Designing an antibody Fv against a Bacteroidota helix-turn-helix protein

The binder covers a patch of helices and connecting loops on a helix-turn-helix protein from Bacteroidota. On this surface, leucines and other nonpolar residues lie among charged arginine, lysine, aspartate and glutamate side chains. All structures and binding effects described here come from computation, and none is an experimental measurement.

Target sequence: MTEENTFLYSIGRNIAKLRRKKGLSQLDVCAEIKMEKPNLSSIENGRQNVTSLTLLKIAKAIGVEVKEFFEI

Starting design: VH: EVQLVQSGAEVKKPGSSVKVSCKASGYTFNSYLISWVRQAPGQGLEWMGEILPIFGSAYYAQKFQGRVTITADESTSTAYMELSSLRSEDTAVYYCARRVPGLPGVLDYWGQGTLVTVSS VL: NFMLTQPHSVSESPGKTVTISCTRSSGSIGNNPVQWYQQRPGSAPTTVIYRNSNRPSGVPDRFSGSIDSSSNSASLTISGLKTEDEADYYCQSLDTITDSLVFGGGTKLTVL

Predicted structure:
Amino acid sequence: MTEENTFLYSIGRNIAKLRRKKGLSQLDVCAEIKMEKPNLSSIENGRQNVTSLTLLKIAKAIGVEVKEFFEI
Amino acid sequence: EVQLVQSGAEVKKPGSSVKVSCKASGYTFNSYLISWVRQAPGQGLEWMGEILPIFGSAYYAQKFQGRVTITADESTSTAYMELSSLRSEDTAVYYCARRVPGLPGVLDYWGQGTLVTVSS
Amino acid sequence: NFMLTQPHSVSESPGKTVTISCTRSSGSIGNNPVQWYQQRPGSAPTTVIYRNSNRPSGVPDRFSGSIDSSSNSASLTISGLKTEDEADYYCQSLDTITDSLVFGGGTKLTVL
């Protein structure tokens, strides 16, 4: 597993953990940010490298700060 | 006024399919989810799945995966639920209900229900 | 991946108060807010409580909802019971592990 793949996986798992802690389904977030469900699923599973602005949209939809996605 | 108006009752033979419609009005159709919930005679409520009409993003309860297809037509503000390979135990009232993404888990308006009877 | 368990039936006299319980099998009741639906005979469900304790517009304030972490349950309380309250009542939560809506088995309320 490459360092990059490990990093993306860590970010994606933190997104999923924070989303669940806030009581949100993936479709709840998709509705808020107008994103396709396979796309959010791919992000949460570390299969996509996304822009910081995309992470900001997700953080706002979940109701957390974007820095929380990076807390290992 | 939010309304969800469903198609009429259906009688089906085992092995066939049924497609129930749910026409929404009074709100921005693309901004809310539509859930499908069924109720067999004398039984409780059972969630089947839901759709976010923008992009056609559907998600299904594991029990129904492979037999149910949920779609939406934005131009007519109508959601559809199709259940295939029907069995007698699929006899139920099928409801559509609006799910509010800003209030996770909440179903706030329900259709009137559609009775689907599966008999030989 | 949790279940919600309700008593099969409850009964009480007009003017009295009844409480319907909804016990969560795993994970905390506080993790996923609870909705309550009323279903009168022959009718579609209607929402009487959402997100533990909120009433939709038009629902009388004699309907109230609460959660209790010590028993891991939610409760629907109906005070000043009227004969029109005779219905089936369902609790429900969103399970964010499976992204599925989970319903309780339902409780038949009889108003004698």

Binder residues are marked HC for the heavy chain or LC for the light chain, and unmarked residues belong to the target. Numbering runs sequentially along each chain and follows no antibody scheme.

What happens when CDR-H3 takes the mutation HC Gly102Met?

Result: Predicted binding is stronger. The glycine has no steady contact, whereas methionine lies against target Leu24, Asp28 and Glu32 and hydrogen-bonds through its backbone to Asp28. Nearby, HC Pro104 shifts from Asp28 to Gly23. The long, flexible side chain probably helps by covering surface that glycine leaves bare. This variant becomes the best design so far.

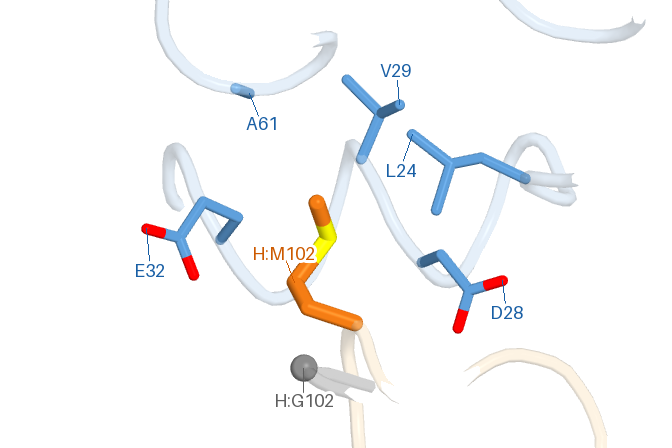
HC Gly102Met is shown with the old residue in gray, the new one in orange and target Leu24, Asp28, Val29, Glu32 and Ala61 in blue. These views use one predicted model apiece and draw its polar contacts as dashes; the text counts only contacts that most of the models share.

How does the design fare with HC Phe55Glu in CDR-H2, plus HC Arg99Asn and HC Pro104His in CDR-H3?

Result: Predicted affinity falls sharply, and the mutations are dropped. HC Asn99 loses the arginine's salt bridge to target Asp28 and hydrogen bond to Ser25. HC Glu55 gives up Met35 and brings a negative charge close to Glu36. HC His104 trades contact with Leu24 for a hydrogen bond to the Lys22 backbone. Poorer charge matching is a likely cause, though no mutation is tested alone.

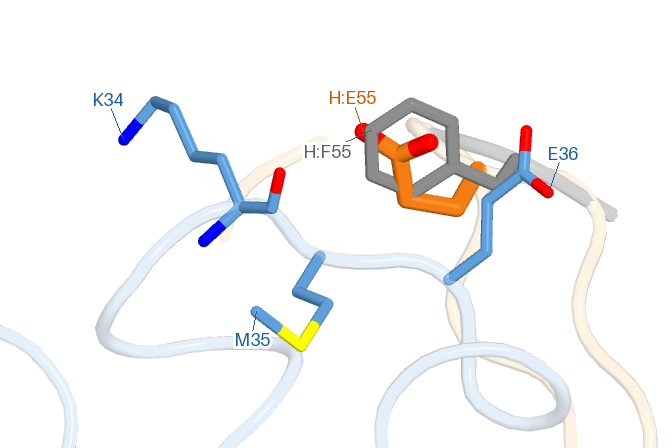
HC Phe55Glu is shown with target Lys34, Met35 and Glu36.

Does HC Ile54Leu, in CDR-H2, make a difference?

Result: Computed binding is about the same. Both side chains rest against target Lys34, which suggests that either branching pattern fits here. The best design so far keeps isoleucine.

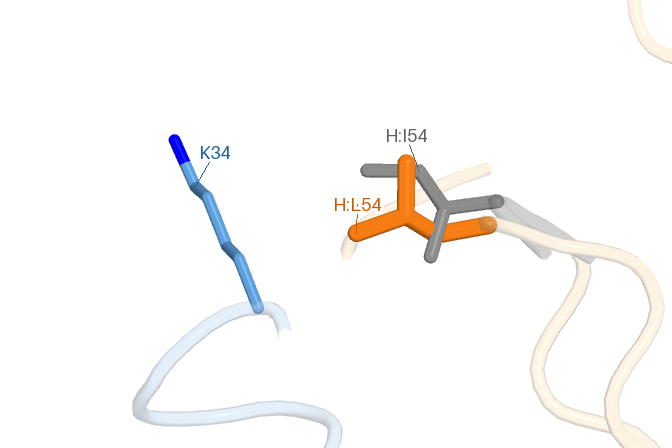
HC Ile54Leu appears beside target Lys34.

What comes of pairing HC Leu52Tyr with HC Ile54Asp in CDR-H2?

Result: The pair is predicted to diminish binding and is set aside. HC Tyr52 keeps the leucine's contacts with target Cys30 and Ala31, loses Leu27, and hydrogen-bonds to Lys34 and the Ala31 backbone. HC Asp54 replaces nonpolar contact with a salt bridge to Lys34. These polar bonds may not repay the cost of stripping water from the groups that form them.

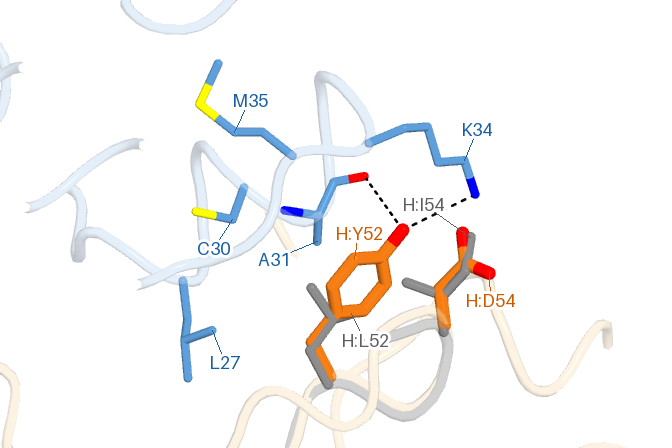
HC Leu52Tyr and HC Ile54Asp are drawn with target Leu27, Cys30, Ala31, Lys34 and Met35.

What if HC Tyr59Phe in CDR-H2 joins LC Leu94His and LC Ile97Val in CDR-L3?

Result: Computed binding goes down steeply, so none is kept. HC Phe59 still meets target Lys37 and LC His94 still meets Ser25, but the shorter LC Val97 loses hold of Arg20. The backbone hydrogen bond from LC Thr96 to Arg20 also disappears, as do CDR-H3 contacts with Ala31 and Gly23. Together, the mutations seem to loosen the fit of both chains.

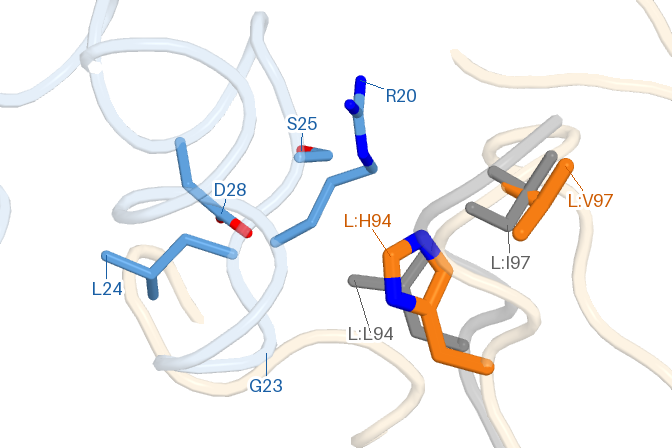
LC Leu94His and LC Ile97Val are shown with target Arg20, Gly23, Leu24, Ser25 and Asp28.

How do HC Phe55Trp in CDR-H2 and HC Val100Tyr in CDR-H3 affect the design?

Result: Predicted binding is far weaker, and the variant is discarded. Beforehand, HC Phe55 lies along target Lys34, Met35 and Glu36, while HC Val100 only grazes Asp28. The variant cannot be placed reliably on the target, so its contacts are unknown and crowding by the larger rings is only a guess.

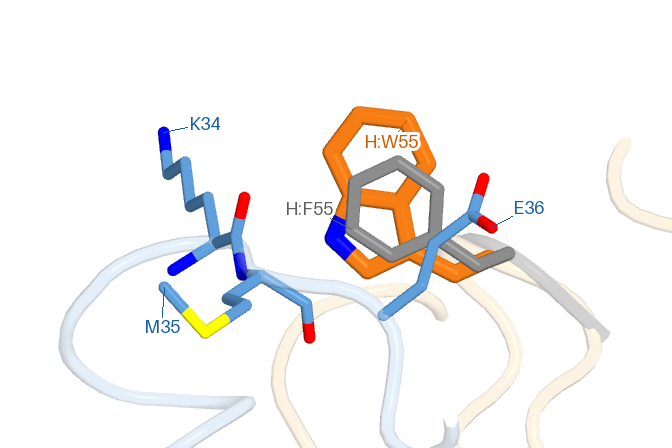
HC Phe55Trp is drawn with target Lys34, Met35 and Glu36.

What is the effect of combining HC Leu33Met in CDR-H1 with HC Met102Lys and the CDR-L3 mutation LC Thr96Glu?

Result: This variant scores far below the best design so far and is not retained. In the parent, HC Leu33 touches target Leu27, HC Met102 covers Leu24, Asp28 and Glu32, and LC Thr96 fits against Arg20, Gly23 and Leu24. The new charges look complementary to those neighbors, yet no dependable bound arrangement emerges, leaving the cause unresolved.

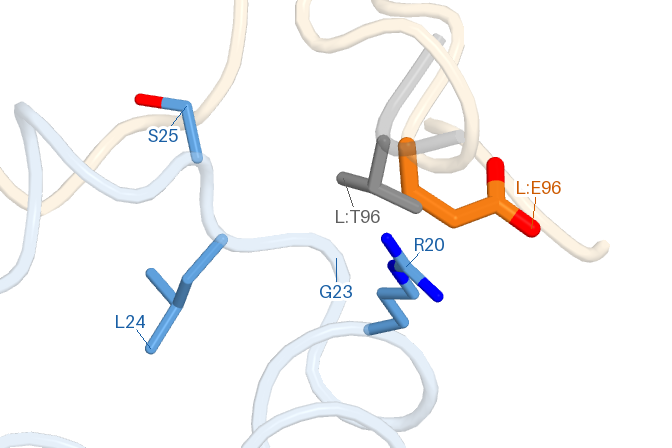
LC Thr96Glu appears with target Arg20, Gly23, Leu24 and Ser25.

Where do HC Phe55Asn, LC Leu94Phe and the CDR-L1 mutation LC Asn31Gly lead?

Result: Predicted affinity falls, and the design stays as it was. HC Asn55 hydrogen-bonds to the target Met35 backbone and still touches Glu36, but lacks the ring's broad contact. LC Phe94 stays on Ser25, and LC Gly31 loses a glancing touch on Gly23. HC Ser57 gains a hydrogen bond to the Lys37 backbone, but lost heavy-chain contacts with Leu27, Ala31 and Lys34 may outweigh it.

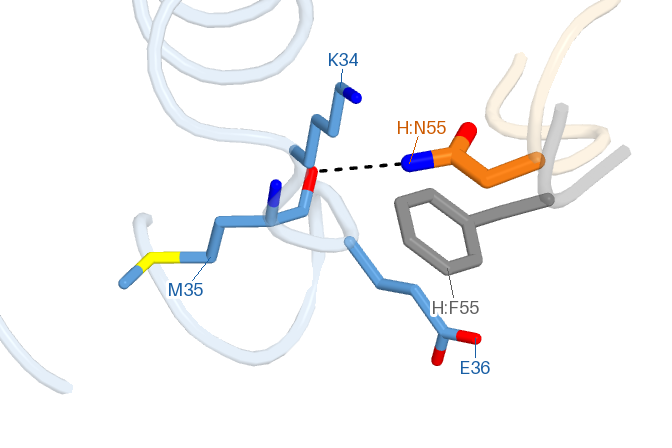
HC Phe55Asn is shown beside target Lys34, Met35 and Glu36.

What does HC Ser57Val do in CDR-H2?

Result: It is predicted to diminish binding greatly and is rejected. Serine sits lightly against target Leu27, Glu36 and Lys37, while valine presses on Lys37. The contacts alone do not explain so large a loss. The site may need a small side chain whose hydroxyl can reach the target backbone.

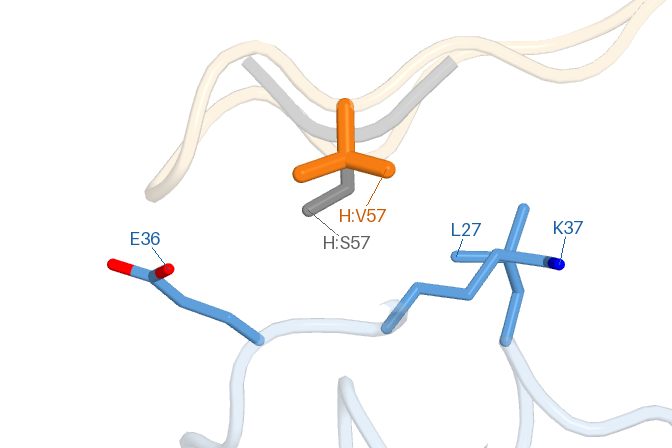
HC Ser57Val is drawn with target Leu27, Glu36 and Lys37.

How does LC Leu94Phe behave on its own?

Result: Computed binding drops a long way, so leucine stays. Either residue contacts target Ser25, but with phenylalanine HC Ile54 loses Lys34, HC Pro101 loses Ala31 and HC Met102 loses Glu32. The bulkier ring may shift how the whole Fv sits on the target.

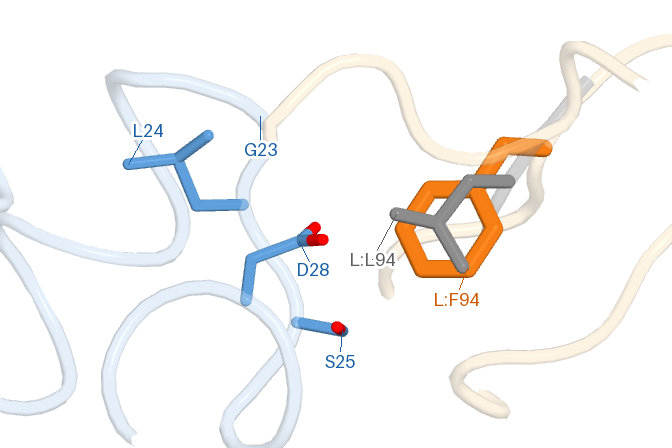
LC Leu94Phe appears with target Gly23, Leu24, Ser25 and Asp28.

What follows from HC Pro104Asp in CDR-H3?

Result: Predicted binding is weaker, and the mutation is left out. Proline rests on target Gly23 and Leu24, whereas aspartate only brushes Gly23. Its negative charge may be poorly suited to a site near Leu24 and Asp28.

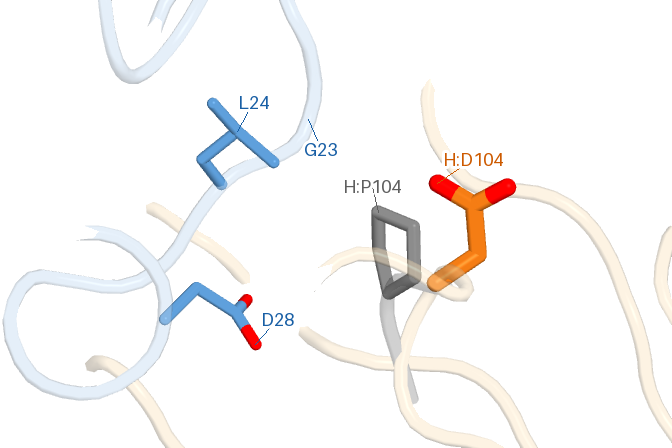
HC Pro104Asp is shown with target Gly23, Leu24 and Asp28.

What about HC Phe55Tyr together with LC Asp99His in CDR-L3?

Result: Predicted affinity falls heavily, and neither is adopted. The modelled complex is too uncertain to reveal new contacts. In the parent, LC Asp99 forms a salt bridge with target Arg19, touches Ser25 and hydrogen-bonds to the Gln26 backbone. Histidine removes that negative charge, while tyrosine adds a hydroxyl to the ring that lay against Met35 and its neighbors. Either change could be responsible.

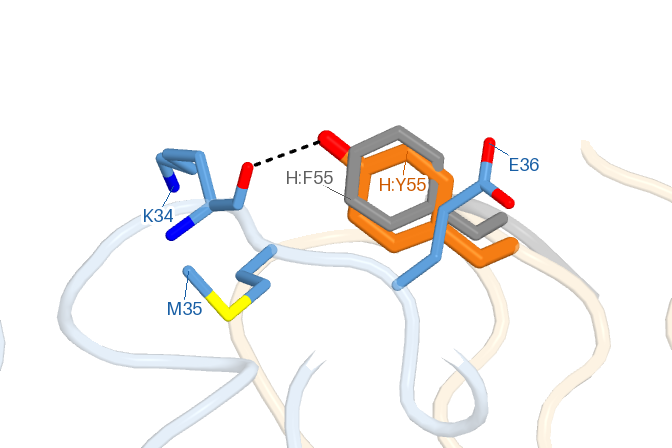
HC Phe55Tyr is drawn with target Lys34, Met35 and Glu36.

What happens when HC Ile54Leu is combined with HC Ala58Thr in CDR-H2 and HC Val106Leu in CDR-H3?

Result: The combination is predicted to boost binding, and all three carry forward. HC Leu54 keeps the contact with target Lys34, and HC Thr58 comes just within reach of Leu27 and Lys37, where alanine has no steady contact. HC position 106 has no stable target partner before or after, and HC Leu52 loses Leu27. These contacts do not account for the gain. Since HC Ile54Leu alone changes little, the other mutations probably contribute, perhaps by shaping the loops.

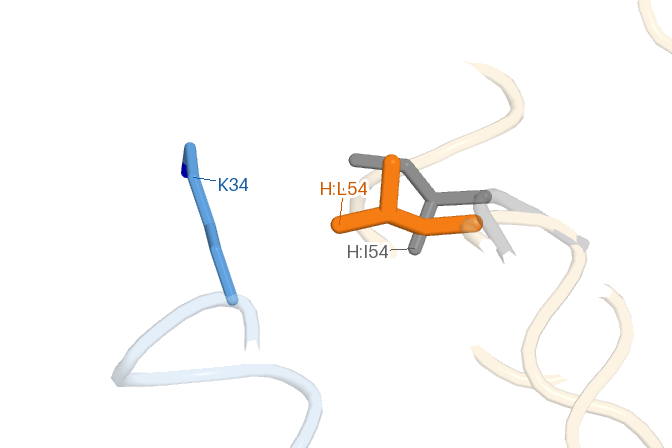
HC Ile54Leu is shown next to target Lys34.

How do the adjacent CDR-H3 mutations HC Leu103Gln and HC Pro104Gly turn out?

Result: Computed binding goes up, making this the best design so far. Neither residue at HC position 103 engages the target steadily. HC Gly104 merely skims target Gly23, giving up the proline's fit against Gly23 and Leu24, while HC Met102 gains backbone hydrogen bonding to Asp28. A more flexible loop may seat the methionine better, though the two mutations cannot be judged separately.

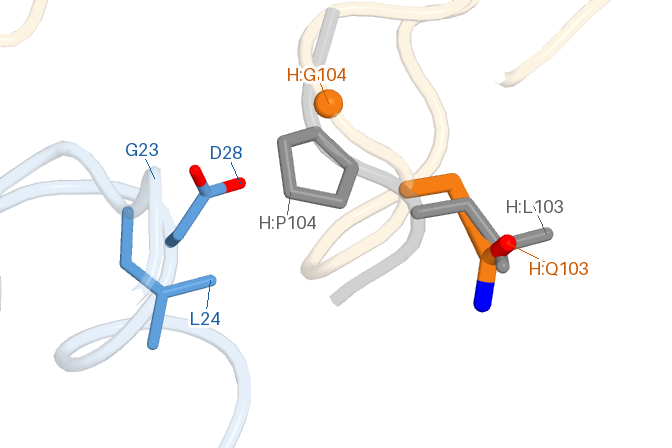
HC Pro104Gly and HC Leu103Gln appear with target Gly23, Leu24 and Asp28.

What changes with HC Leu52Val and HC Val100Ile?

Result: Predicted binding is much weaker, and both are dropped. HC Val52 touches target Leu27 and Ala31 but lacks the leucine's contact with Cys30, and HC Tyr59 picks up Leu27. HC Ile100, like valine, hardly reaches Asp28. Losing Cys30 or disturbing CDR-H3 could matter, but such modest shifts do not clearly explain the size of the drop.

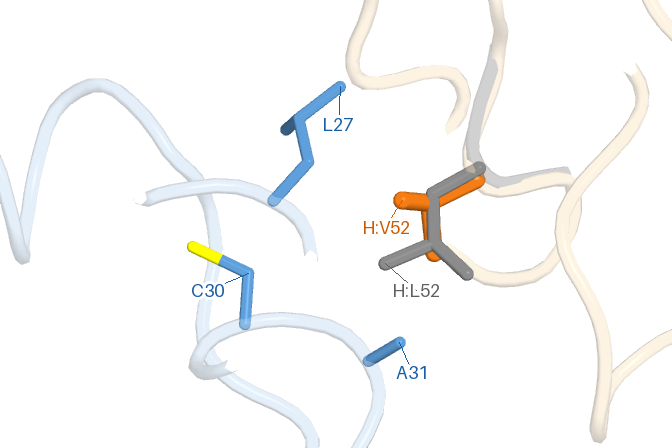
HC Leu52Val is drawn with target Leu27, Cys30 and Ala31.

The best design overall carries HC Ile54Leu, HC Ala58Thr, HC Gly102Met, HC Leu103Gln, HC Pro104Gly and HC Val106Leu, with the light chain unchanged. Its predicted binding is far stronger than that of the starting design, and its interface is modelled with confidence.

Final design: VH: EVQLVQSGAEVKKPGSSVKVSCKASGYTFNSYLISWVRQAPGQGLEWMGEILPLFGSTYYAQKFQGRVTITADESTSTAYMELSSLRSEDTAVYYCARRVPMQGGLLDYWGQGTLVTVSS VL: NFMLTQPHSVSESPGKTVTISCTRSSGSIGNNPVQWYQQRPGSAPTTVIYRNSNRPSGVPDRFSGSIDSSSNSASLTISGLKTEDEADYYCQSLDTITDSLVFGGGTKLTVL

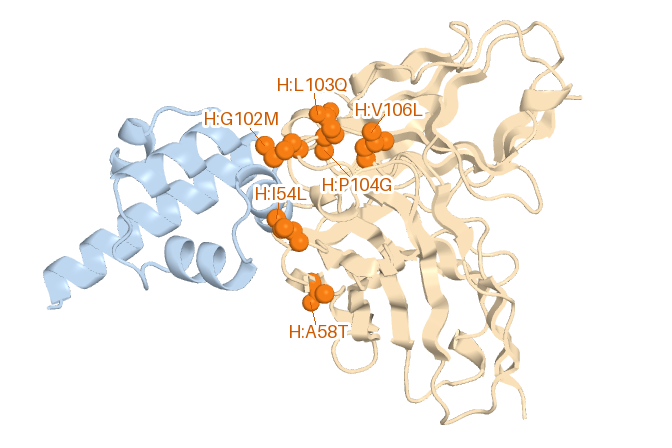
The final complex shows the target in pale blue and the binder in pale orange, with side chains that differ from the start as orange spheres.

What does this target want from a binder?

The predictions favor nonpolar side chains of well-matched size. The clearest gain is methionine at HC position 102, across target Leu24, Asp28 and Glu32. HC Leu33 covers Leu27, HC Leu52 covers Cys30 and Ala31, and leucine or isoleucine at HC position 54 meets Lys34. HC Phe55 spans Lys34 to Glu36, and every variant replacing it fares worse, although each carries other mutations too.

The favored polar anchors are HC Arg99 opposite Asp28, LC Asp99 opposite Arg19, LC Thr96 at Arg20 and the small HC Ser57 at the Lys37 backbone. In CDR-H3, glycine at HC position 104 is favored when paired with HC Gln103.

The predictions argue most directly against valine at HC position 57, phenylalanine at LC position 94 and aspartate at HC position 104. More tentatively, they discourage trading nonpolar contact along target Lys34 to Glu36 for new hydrogen bonds or salt bridges.